# Swapping side chains on a minibinder against a DUF306 protein

A methionine in one strand of the target, a DUF306 domain-containing protein from Sphingomonadales, lay beneath both a strand and a helix of the starting 77-residue minibinder. All structures and outcomes here were predicted by computation, and none came from an assay.

Target sequence: MRNALAMIVVSATLLGSCATAPSATSALSDTRWKIMRIDGAAPVMPDKASMRFDQNRLGANVGCNGIGGEYRIEGNRLIAGPLMATRMFCEGPVWQQEEAVNALLSAAPELLRSGKTLRLTSGGHTVEMELSES

Starting binder: QIIIFDDEFSKKFKKYKKIYEKEGGKFSDKEFDDLFKRFMDEYGDDMEEEFGKLTESDKKEIKLFFKDFLLDPADNQ

Structure prediction before any mutation:
């Protein structure tokens, strides 16, 4: 067994990890994310705005209604569908943010993960979120 | 494609969530399947009237969404 030079090389690759985009992998399984911005604005209901990923399903809620469905990752794209959502009566501007998230997820958004942050972009919409520690 | 359940239809999901919670919120897979079958027997035709013919893939996704809705501990749906 050589000195595990791979271990030293792995350490060097960790030091240079900023040059690699590891978020394109299937690292989303069993994660929960707090939504921080929707199209540049803070969520109307920040305490309820979240997205979760299980092994092959995702779910999101930004205040009142949920959306969910199967997902897979192809390259740097999140392919979600078929999608289902509720549209119960909600007061105020939260419904526009729900529409934005629904449209984003329906349009195979581009994933960009940087450490504990994840950005989804598609169809004129952007959602930025942070990994939840629970 | 996205299926959107309007407010009236979302109340049907809430009805079944209340049944699930009243039974202690601990169903076996068989009990979930039976509850979903009852839901579809009661409302499946209404879904097809609103959304068109449901494929078997659609029904599978509705079942998964139904389960997610019932199991969601937050009352934000």
């Amino acid at each position: 067994m050589r000195n595990a030079l791979a271990m030293i090389v792995v350490s060097a690759t960790l030091l240079g990890s900023c040059a690699t985009a590891p978020s394109a992998t299937s690292a989303l399984s069993d994660t929960r994310w707090k939504i921080m911005r929707i199209d540049g604005a803070a969520p109307v209901m920040p305490d309820k705005a979240s997205m979760r990923f299980d092994q092959n399903r995702l779910g999101a809620n930004v205040g009142c209604n949920g959306i969910g469905g199967e997902y897979r990752i192809e390259g740097n794209r999140l392919i979600a569908g078929p999608l289902m959502a509720t549209r119960m009566f909600c007061e105020g501007p939260v419904w526009q943010q729900e529409e934005a998230v629904n449209a984003l997820l329906s349009a195979a958004p581009e994933l960009l993960r940087s450490g504990k942050t994840l950005r989804l972009t598609s169809g004129g919409h952007t959602v930025e979120m942070e990994l939840s520690e629970s | 494609q996205i299926i959107i359940f309007d407010d009236e239809f979302s109340k049907k999901f809430k009805k079944y969530k209340k049944i699930y919670e009243k039974e202690g919120g601990k169903f076996s897979d068989k009990e979930f399947d039976d509850l979903f079958k009852r839901f579809m027997d009661e409302y499946g035709d209404d879904m097809e009237e609103e959304f068109g013919k449901l494929t078997e893939s659609d029904k599978k996704e509705i079942k998964l969404f139904f389960k997610d809705f019932l199991l969601d501990p937050a009352d934000n749906q």

That methionine was M84. The binder's first strand paired with the backbone of target L83, A85 and R87. Its first helix covered target M88, and its third helix ran across target M84, T86 and R57. Each trial applied one or two swaps to the best design so far and was judged against it.

## Trial 1: F5E+D6V

F5E+D6V was computed to be strongly unfavorable, leaving no reliable binding pose. Binder F5 had rested on target M84 and made backbone hydrogen bonds with A85 and R87, while binder D6 only grazed R87. Putting a charge against the methionine was the likelier problem, although the swaps were not tested separately.

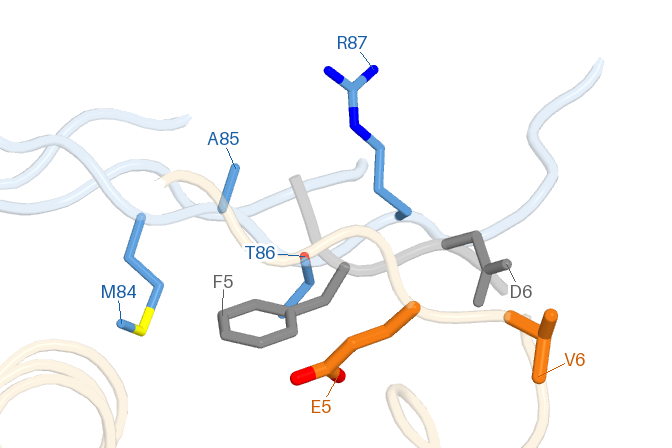
F5E+D6V near target M84, A85, T86 and R87, with old side chains in gray, new ones in orange and target residues in blue. In every panel, a dashed line is a polar contact in that particular model; only those that persist from model to model count as bonds in the text.

## Trial 2: L71R+D72V

L71R+D72V was computed to be favorable and became the best design so far. Neither position, both in the third helix, had held a steady contact. Now R71 formed a salt bridge with target D54 and lay against R52 despite their like charges, while V72 covered target G59, A60 and N61. Glycine and alanine leave a shallow surface that plausibly suits valine better than a carboxylate.

The pose shifted, bringing binder K11 onto target M88, F13 onto T86 and F65 onto I67. Binder E61 lost its salt bridge to target R57 but also left the like-charged E70. Neither swap could be credited alone.

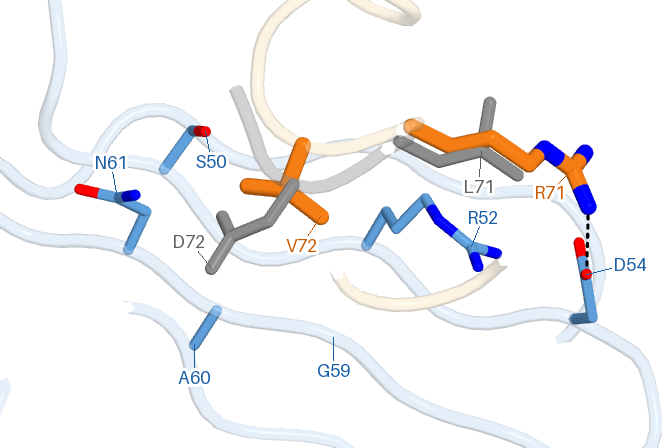
L71R+D72V near target S50, R52, D54, G59, A60 and N61, with the old binder laid onto the new pose.

## Trial 3: S10E+V72Y

With S10E+V72Y, the computed outcome was strongly unfavorable, and no dependable pose emerged. Binder S10, in the first helix, had fitted against target T86 and M88 and hydrogen-bonded to the R87 backbone. Binder V72 had covered target G59, A60 and N61. Both replacements were larger, so either might have crowded its site.

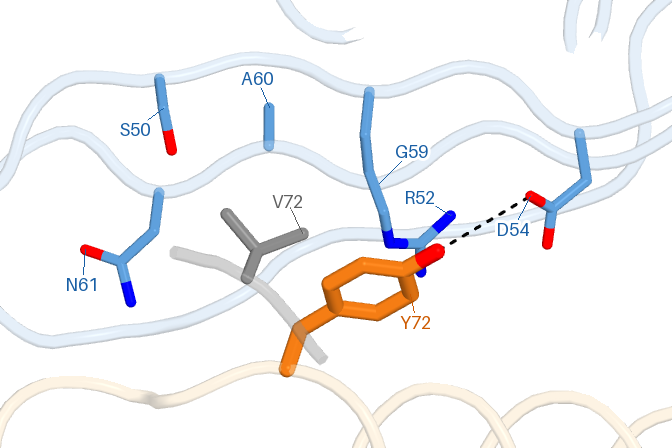
V72Y with target S50, R52, D54, G59, A60 and N61.

## Trial 4: D68Q

D68Q on its own was computed to be highly unfavorable. In the third helix, D68 had formed a salt bridge with target R57, touched G68 and hydrogen-bonded to the G69 backbone. Glutamine replaced these with a hydrogen bond to the target L58 backbone. The pose moved, and although binder E61 regained target R57, binder R71 lost R52 and D54, and V72 lost G59. The short, charged aspartate probably helped hold this helix in position.

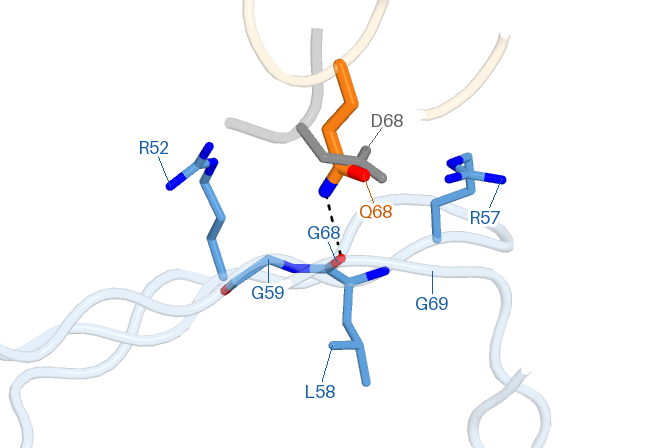
D68Q among target R52, R57, L58, G59, G68 and G69.

## Trial 5: E50R+K67L

The pair E50R+K67L was computed to be very unfavorable, with no trustworthy pose. Neither E50 in the binder's second helix nor K67 in its third had steadily touched the target, so the contacts did not explain the result.

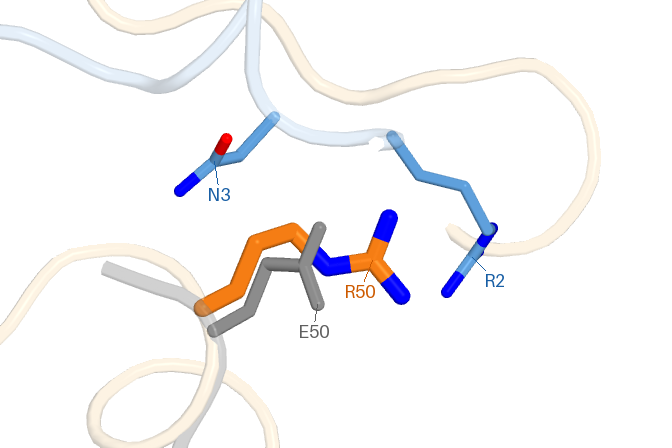
E50R near target R2 and N3, with the variant laid onto the earlier design's pose.

## Trial 6: I62L

I62L was computed to be unfavorable. By this stage I62, in the third helix, had no steady target contact, and leucine only brushed target M84. Binder D68 lost its contact with target G68, and V72 came off A60. The altered branching may have changed how the helix was seated.

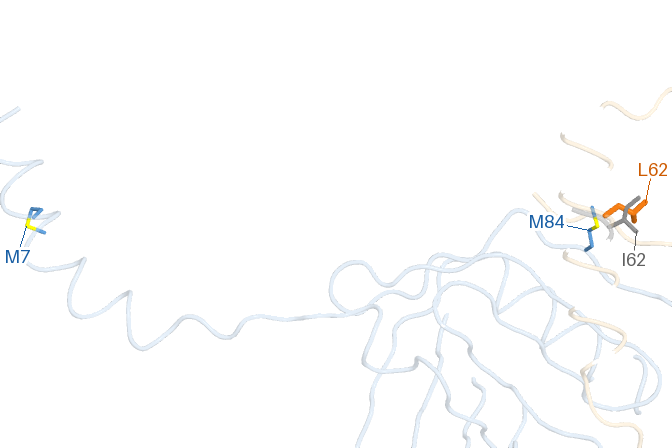
I62L beside target M7 and M84.

## Trial 7: E50M+D68G

For E50M+D68G, the computed effect was unfavorable. Binder position 50 stayed out of steady contact, while glycine at 68 gave up all of the aspartate's interactions with target R57, G68 and G69. In the shifted pose, binder R71 again lost target R52 and D54, and E61 returned to R57, close to the like-charged E70. This fitted a positioning role for D68, though the setback was smaller than with glutamine and E50M may have contributed.

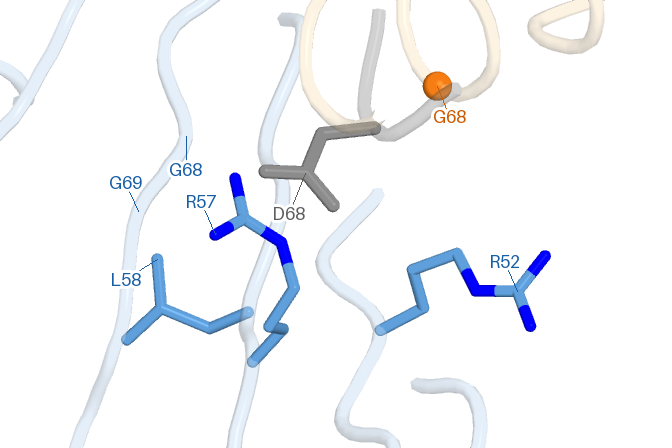
D68G with target R52, R57, L58, G68 and G69.

## Trial 8: D6G+S10N

D6G+S10N was computed to be sharply unfavorable and produced no credible pose. Binder D6 had only skimmed target R87, whereas S10 had sat closely against target T86, R87 and M88. Asparagine may have been too large there, or glycine may have loosened the binder loop leading into the first helix.

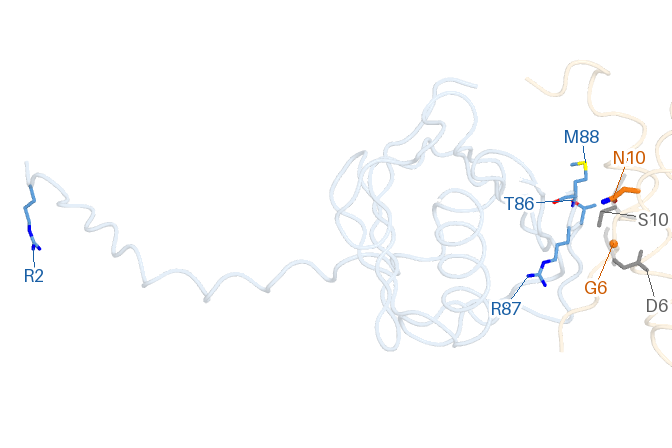
D6G+S10N near target R2, T86, R87 and M88.

## Trial 9: D6E

Lengthening the loop aspartate through D6E was computed to be unfavorable. Glutamate turned a marginal contact with target R87 into a salt bridge, and the pose shifted. The contacts did not account for the setback, but they showed that an added salt bridge need not improve a design.

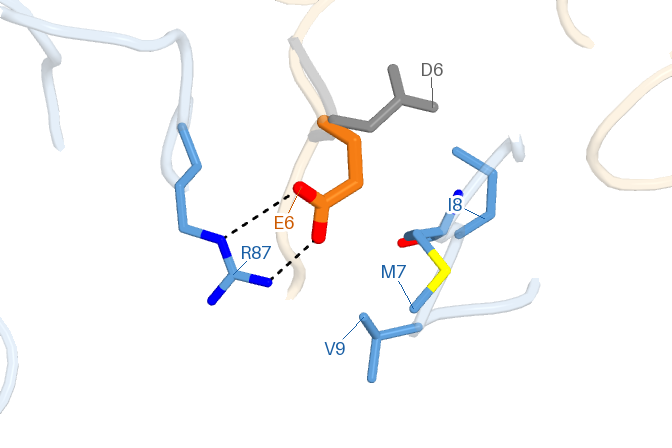
D6E near target M7, I8, V9 and R87, with the old binder laid onto the new pose.

## Trial 10: F65I

The single swap F65I was computed to be strongly unfavorable, and the pose could no longer be placed with confidence. From the third helix, F65 had spanned target I67, G68, M84, A85 and T86. A flat ring can lie over glycine and reach neighboring side chains, which the shorter, branched isoleucine probably could not manage.

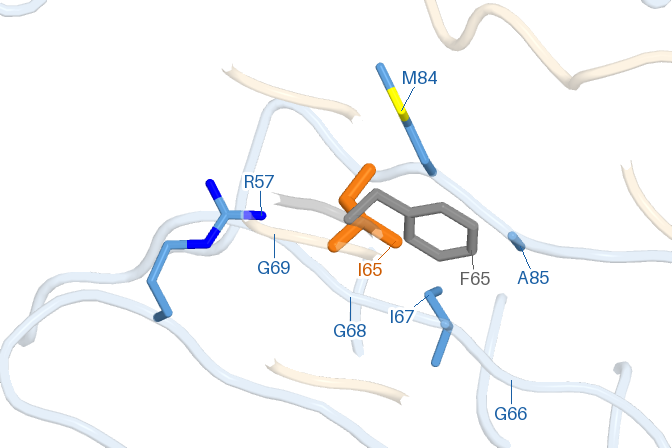
F65I near target R57, G66, I67, G68, G69, M84 and A85, with the variant laid onto the earlier design's pose.

## Trial 11: I3P+F69Y

Together, I3P+F69Y were computed to be very unfavorable. Binder I3 had paired with the backbone of target L83 and A85 and leaned on M84. Proline, which lacks an amide hydrogen, kept only the A85 bond, and binder Q1 also lost its bond to L83 as the pose moved. Tyrosine at binder position 69 retained the phenylalanine's contacts with target G66 and T86. Broken strand pairing was the more evident cause, though the added hydroxyl could not be cleared.

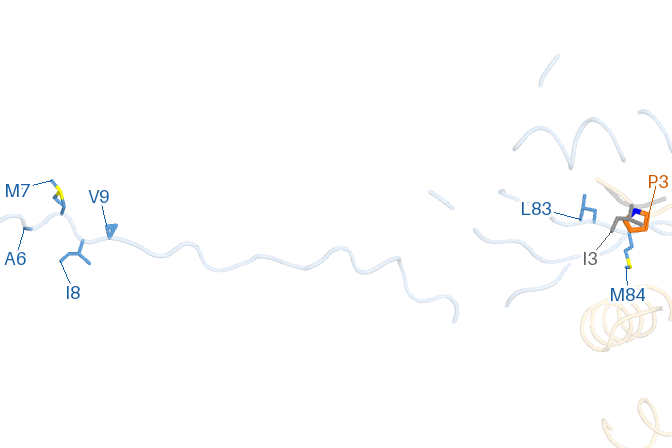
I3P with target A6, M7, I8, V9, L83 and M84.

## Trial 12: I3L+K67D

I3L+K67D was computed to be an unfavorable combination. Leucine preserved the backbone bonds to target L83 and A85 and the contact with M84. The new aspartate scarcely reached target R52, and binder K11 slipped off M88. These small changes gave no clear explanation, although leucine generally favors strands less than isoleucine does.

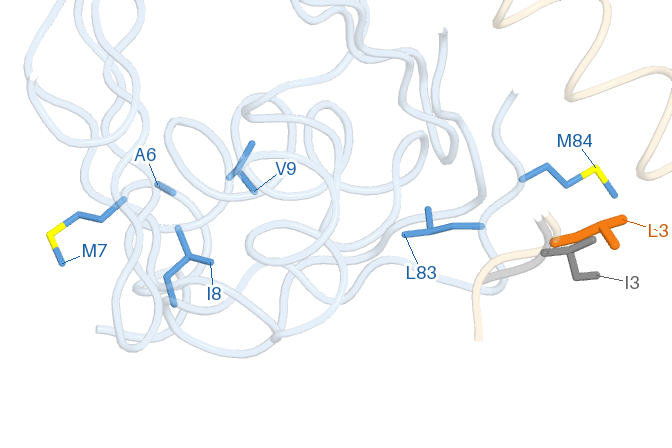
I3L alongside target A6, M7, I8, V9, L83 and M84.

## Trial 13: F65L+D68Y

A strongly unfavorable result was computed for F65L+D68Y, with no reliable pose. The swaps removed both the ring covering target I67, G68 and M84 through T86 and the charge paired with target R57. Other swaps at each position had already fared badly alone, so either could have been responsible.

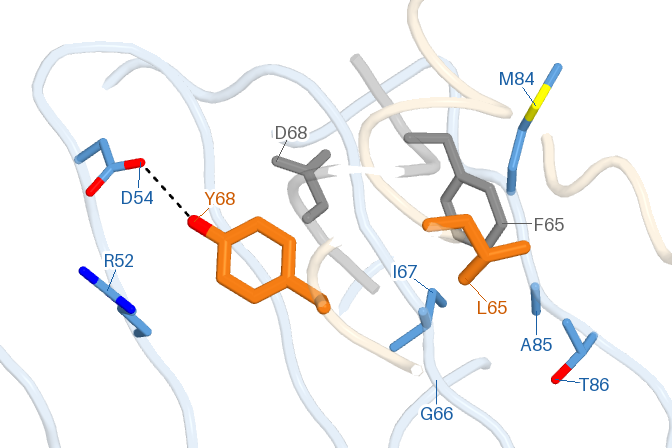
F65L+D68Y near target R52, D54, G66, I67, M84, A85 and T86.

## Trial 14: S10T

S10T was computed to be highly unfavorable and left no convincing pose. Threonine kept a hydroxyl like the one serine had offered the target R87 backbone, but added a methyl beside target T86 and M88. A tight space would explain this isolated result and would also fit the earlier trials with glutamate and asparagine there.

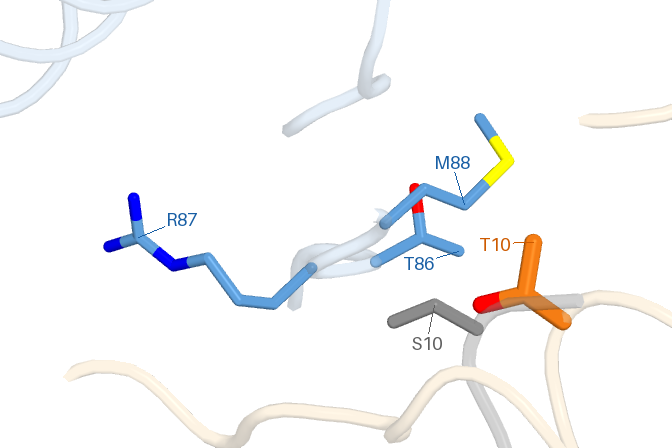
S10T against target T86, R87 and M88.

## Trial 15: I2L

In the binder's first strand, I2L was computed to be unfavorable. Isoleucine had touched target L83 and N102, while leucine kept L83 and exchanged N102 for I67 and M84. The pose shifted, and binder F5 and F51 picked up target L5. The extra hydrophobic contact brought no benefit, perhaps because a beta-branched residue supported the strand better.

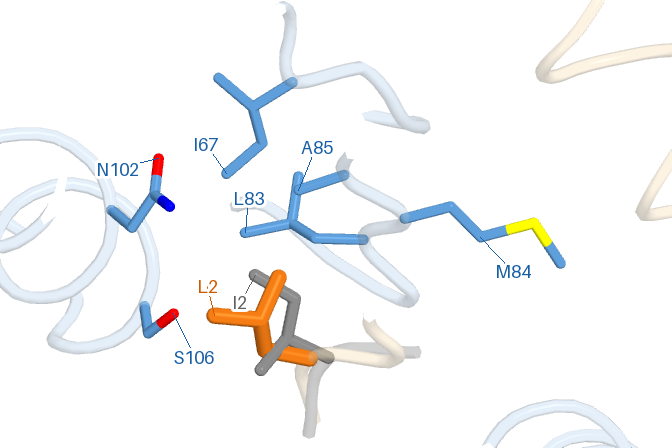
I2L among target I67, L83, M84, A85, N102 and S106.

## Trial 16: F69L

F69L was computed to be deeply unfavorable. The third-helix phenylalanine had covered target G66 and T86, but leucine reached only G66. Binder S10 also lost target T86, and backbone-directed hydrogen bonds from binder Q1 to target L83 and from D7 to F89 disappeared. New contacts, including binder F9 on target T86, did not compensate. The ring's reach probably helped seat both helices around that threonine.

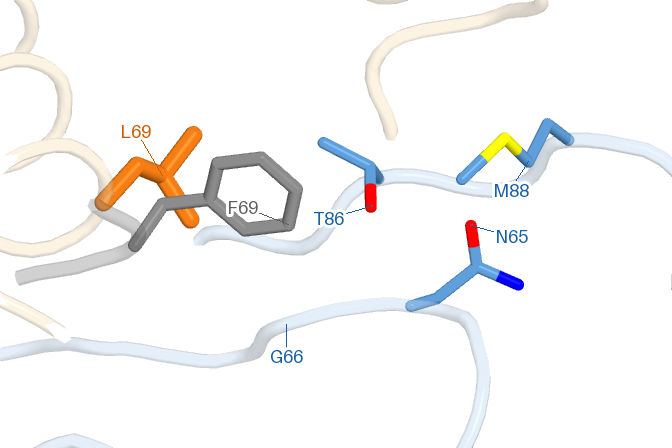
F69L near target N65, G66, T86 and M88.

## Trial 17: P73N

P73N was computed to be favorable and was carried forward as the best design so far. In the loop after the third helix, proline had only grazed target K48 and S50. Asparagine hydrogen-bonded to S50 and to the K48 backbone. As the pose adjusted, binder R71 gained a hydrogen bond to target R52 involving the backbone, and D75 formed a salt bridge with R32, while V72 left N61. A polar, less constrained residue seemed to let this tail settle onto the target.

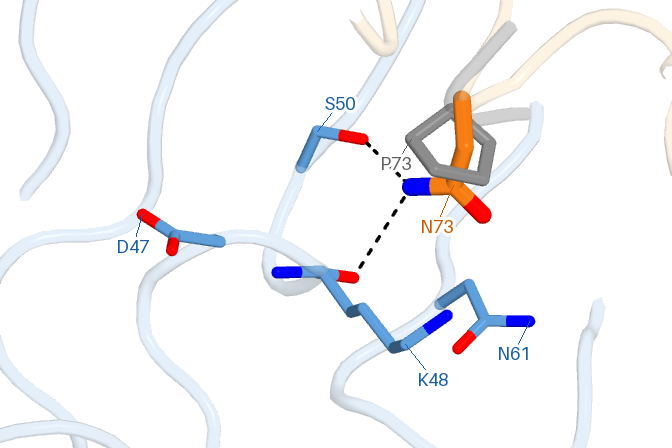
P73N with target D47, K48, S50 and N61.

## Trial 18: L64V

Shortening a third-helix side chain with L64V was computed to be unfavorable. Valine still lay against target R57, as leucine had, and binder V72 regained target N61. No lost contact explained the outcome, though valine's weaker preference for helices may have mattered.

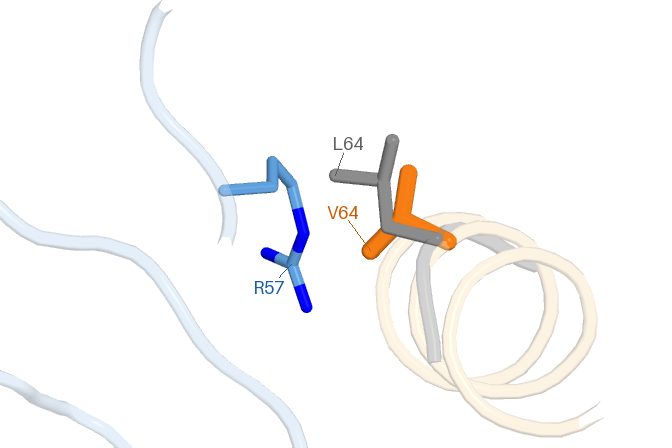
L64V beside target R57.

## What this target wants from a binder

The best design overall carried L71R+D72V+P73N. It was computed to be far more favorable than the start, with a confidently predicted interface.

Final binder: QIIIFDDEFSKKFKKYKKIYEKEGGKFSDKEFDDLFKRFMDEYGDDMEEEFGKLTESDKKEIKLFFKDFLRVNADNQ

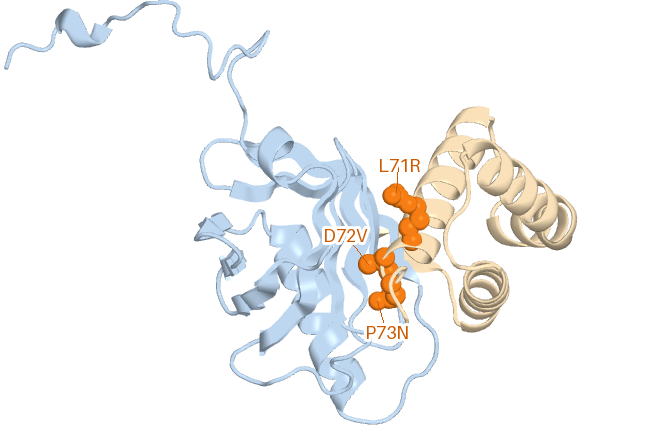
The whole final complex, with the target in pale blue, the binder in pale orange and side chains that differ from the start as orange spheres.

The predictions favored a binder strand paired with target L83, A85 and R87, with isoleucine at binder positions 2 and 3 and phenylalanine at 5 around target M84. In the first helix they favored a small serine at 10, tucked against target T86 and M88. The third helix did best with phenylalanines at 65 and 69 over the target's G66 to G68 and M84 to T86 stretches, and with leucine at 64 and aspartate at 68 beside target R57.

The predicted gains came from the end of that helix and the following loop. Arginine at binder position 71 reached target D54, valine at 72 covered G59 and A60, and asparagine at 73 bonded to K48 and S50, though the first two were only introduced together.

The predictions argued against enlarging binder S10, trading F65 or F69 for aliphatic residues, or removing the charge of D68. On evidence from paired swaps only, they also discouraged proline or a charge at the strand positions facing target M84. Even conservative swaps that added a contact were computed to be unfavorable, so each new interaction needed weighing against its effect on the whole pose.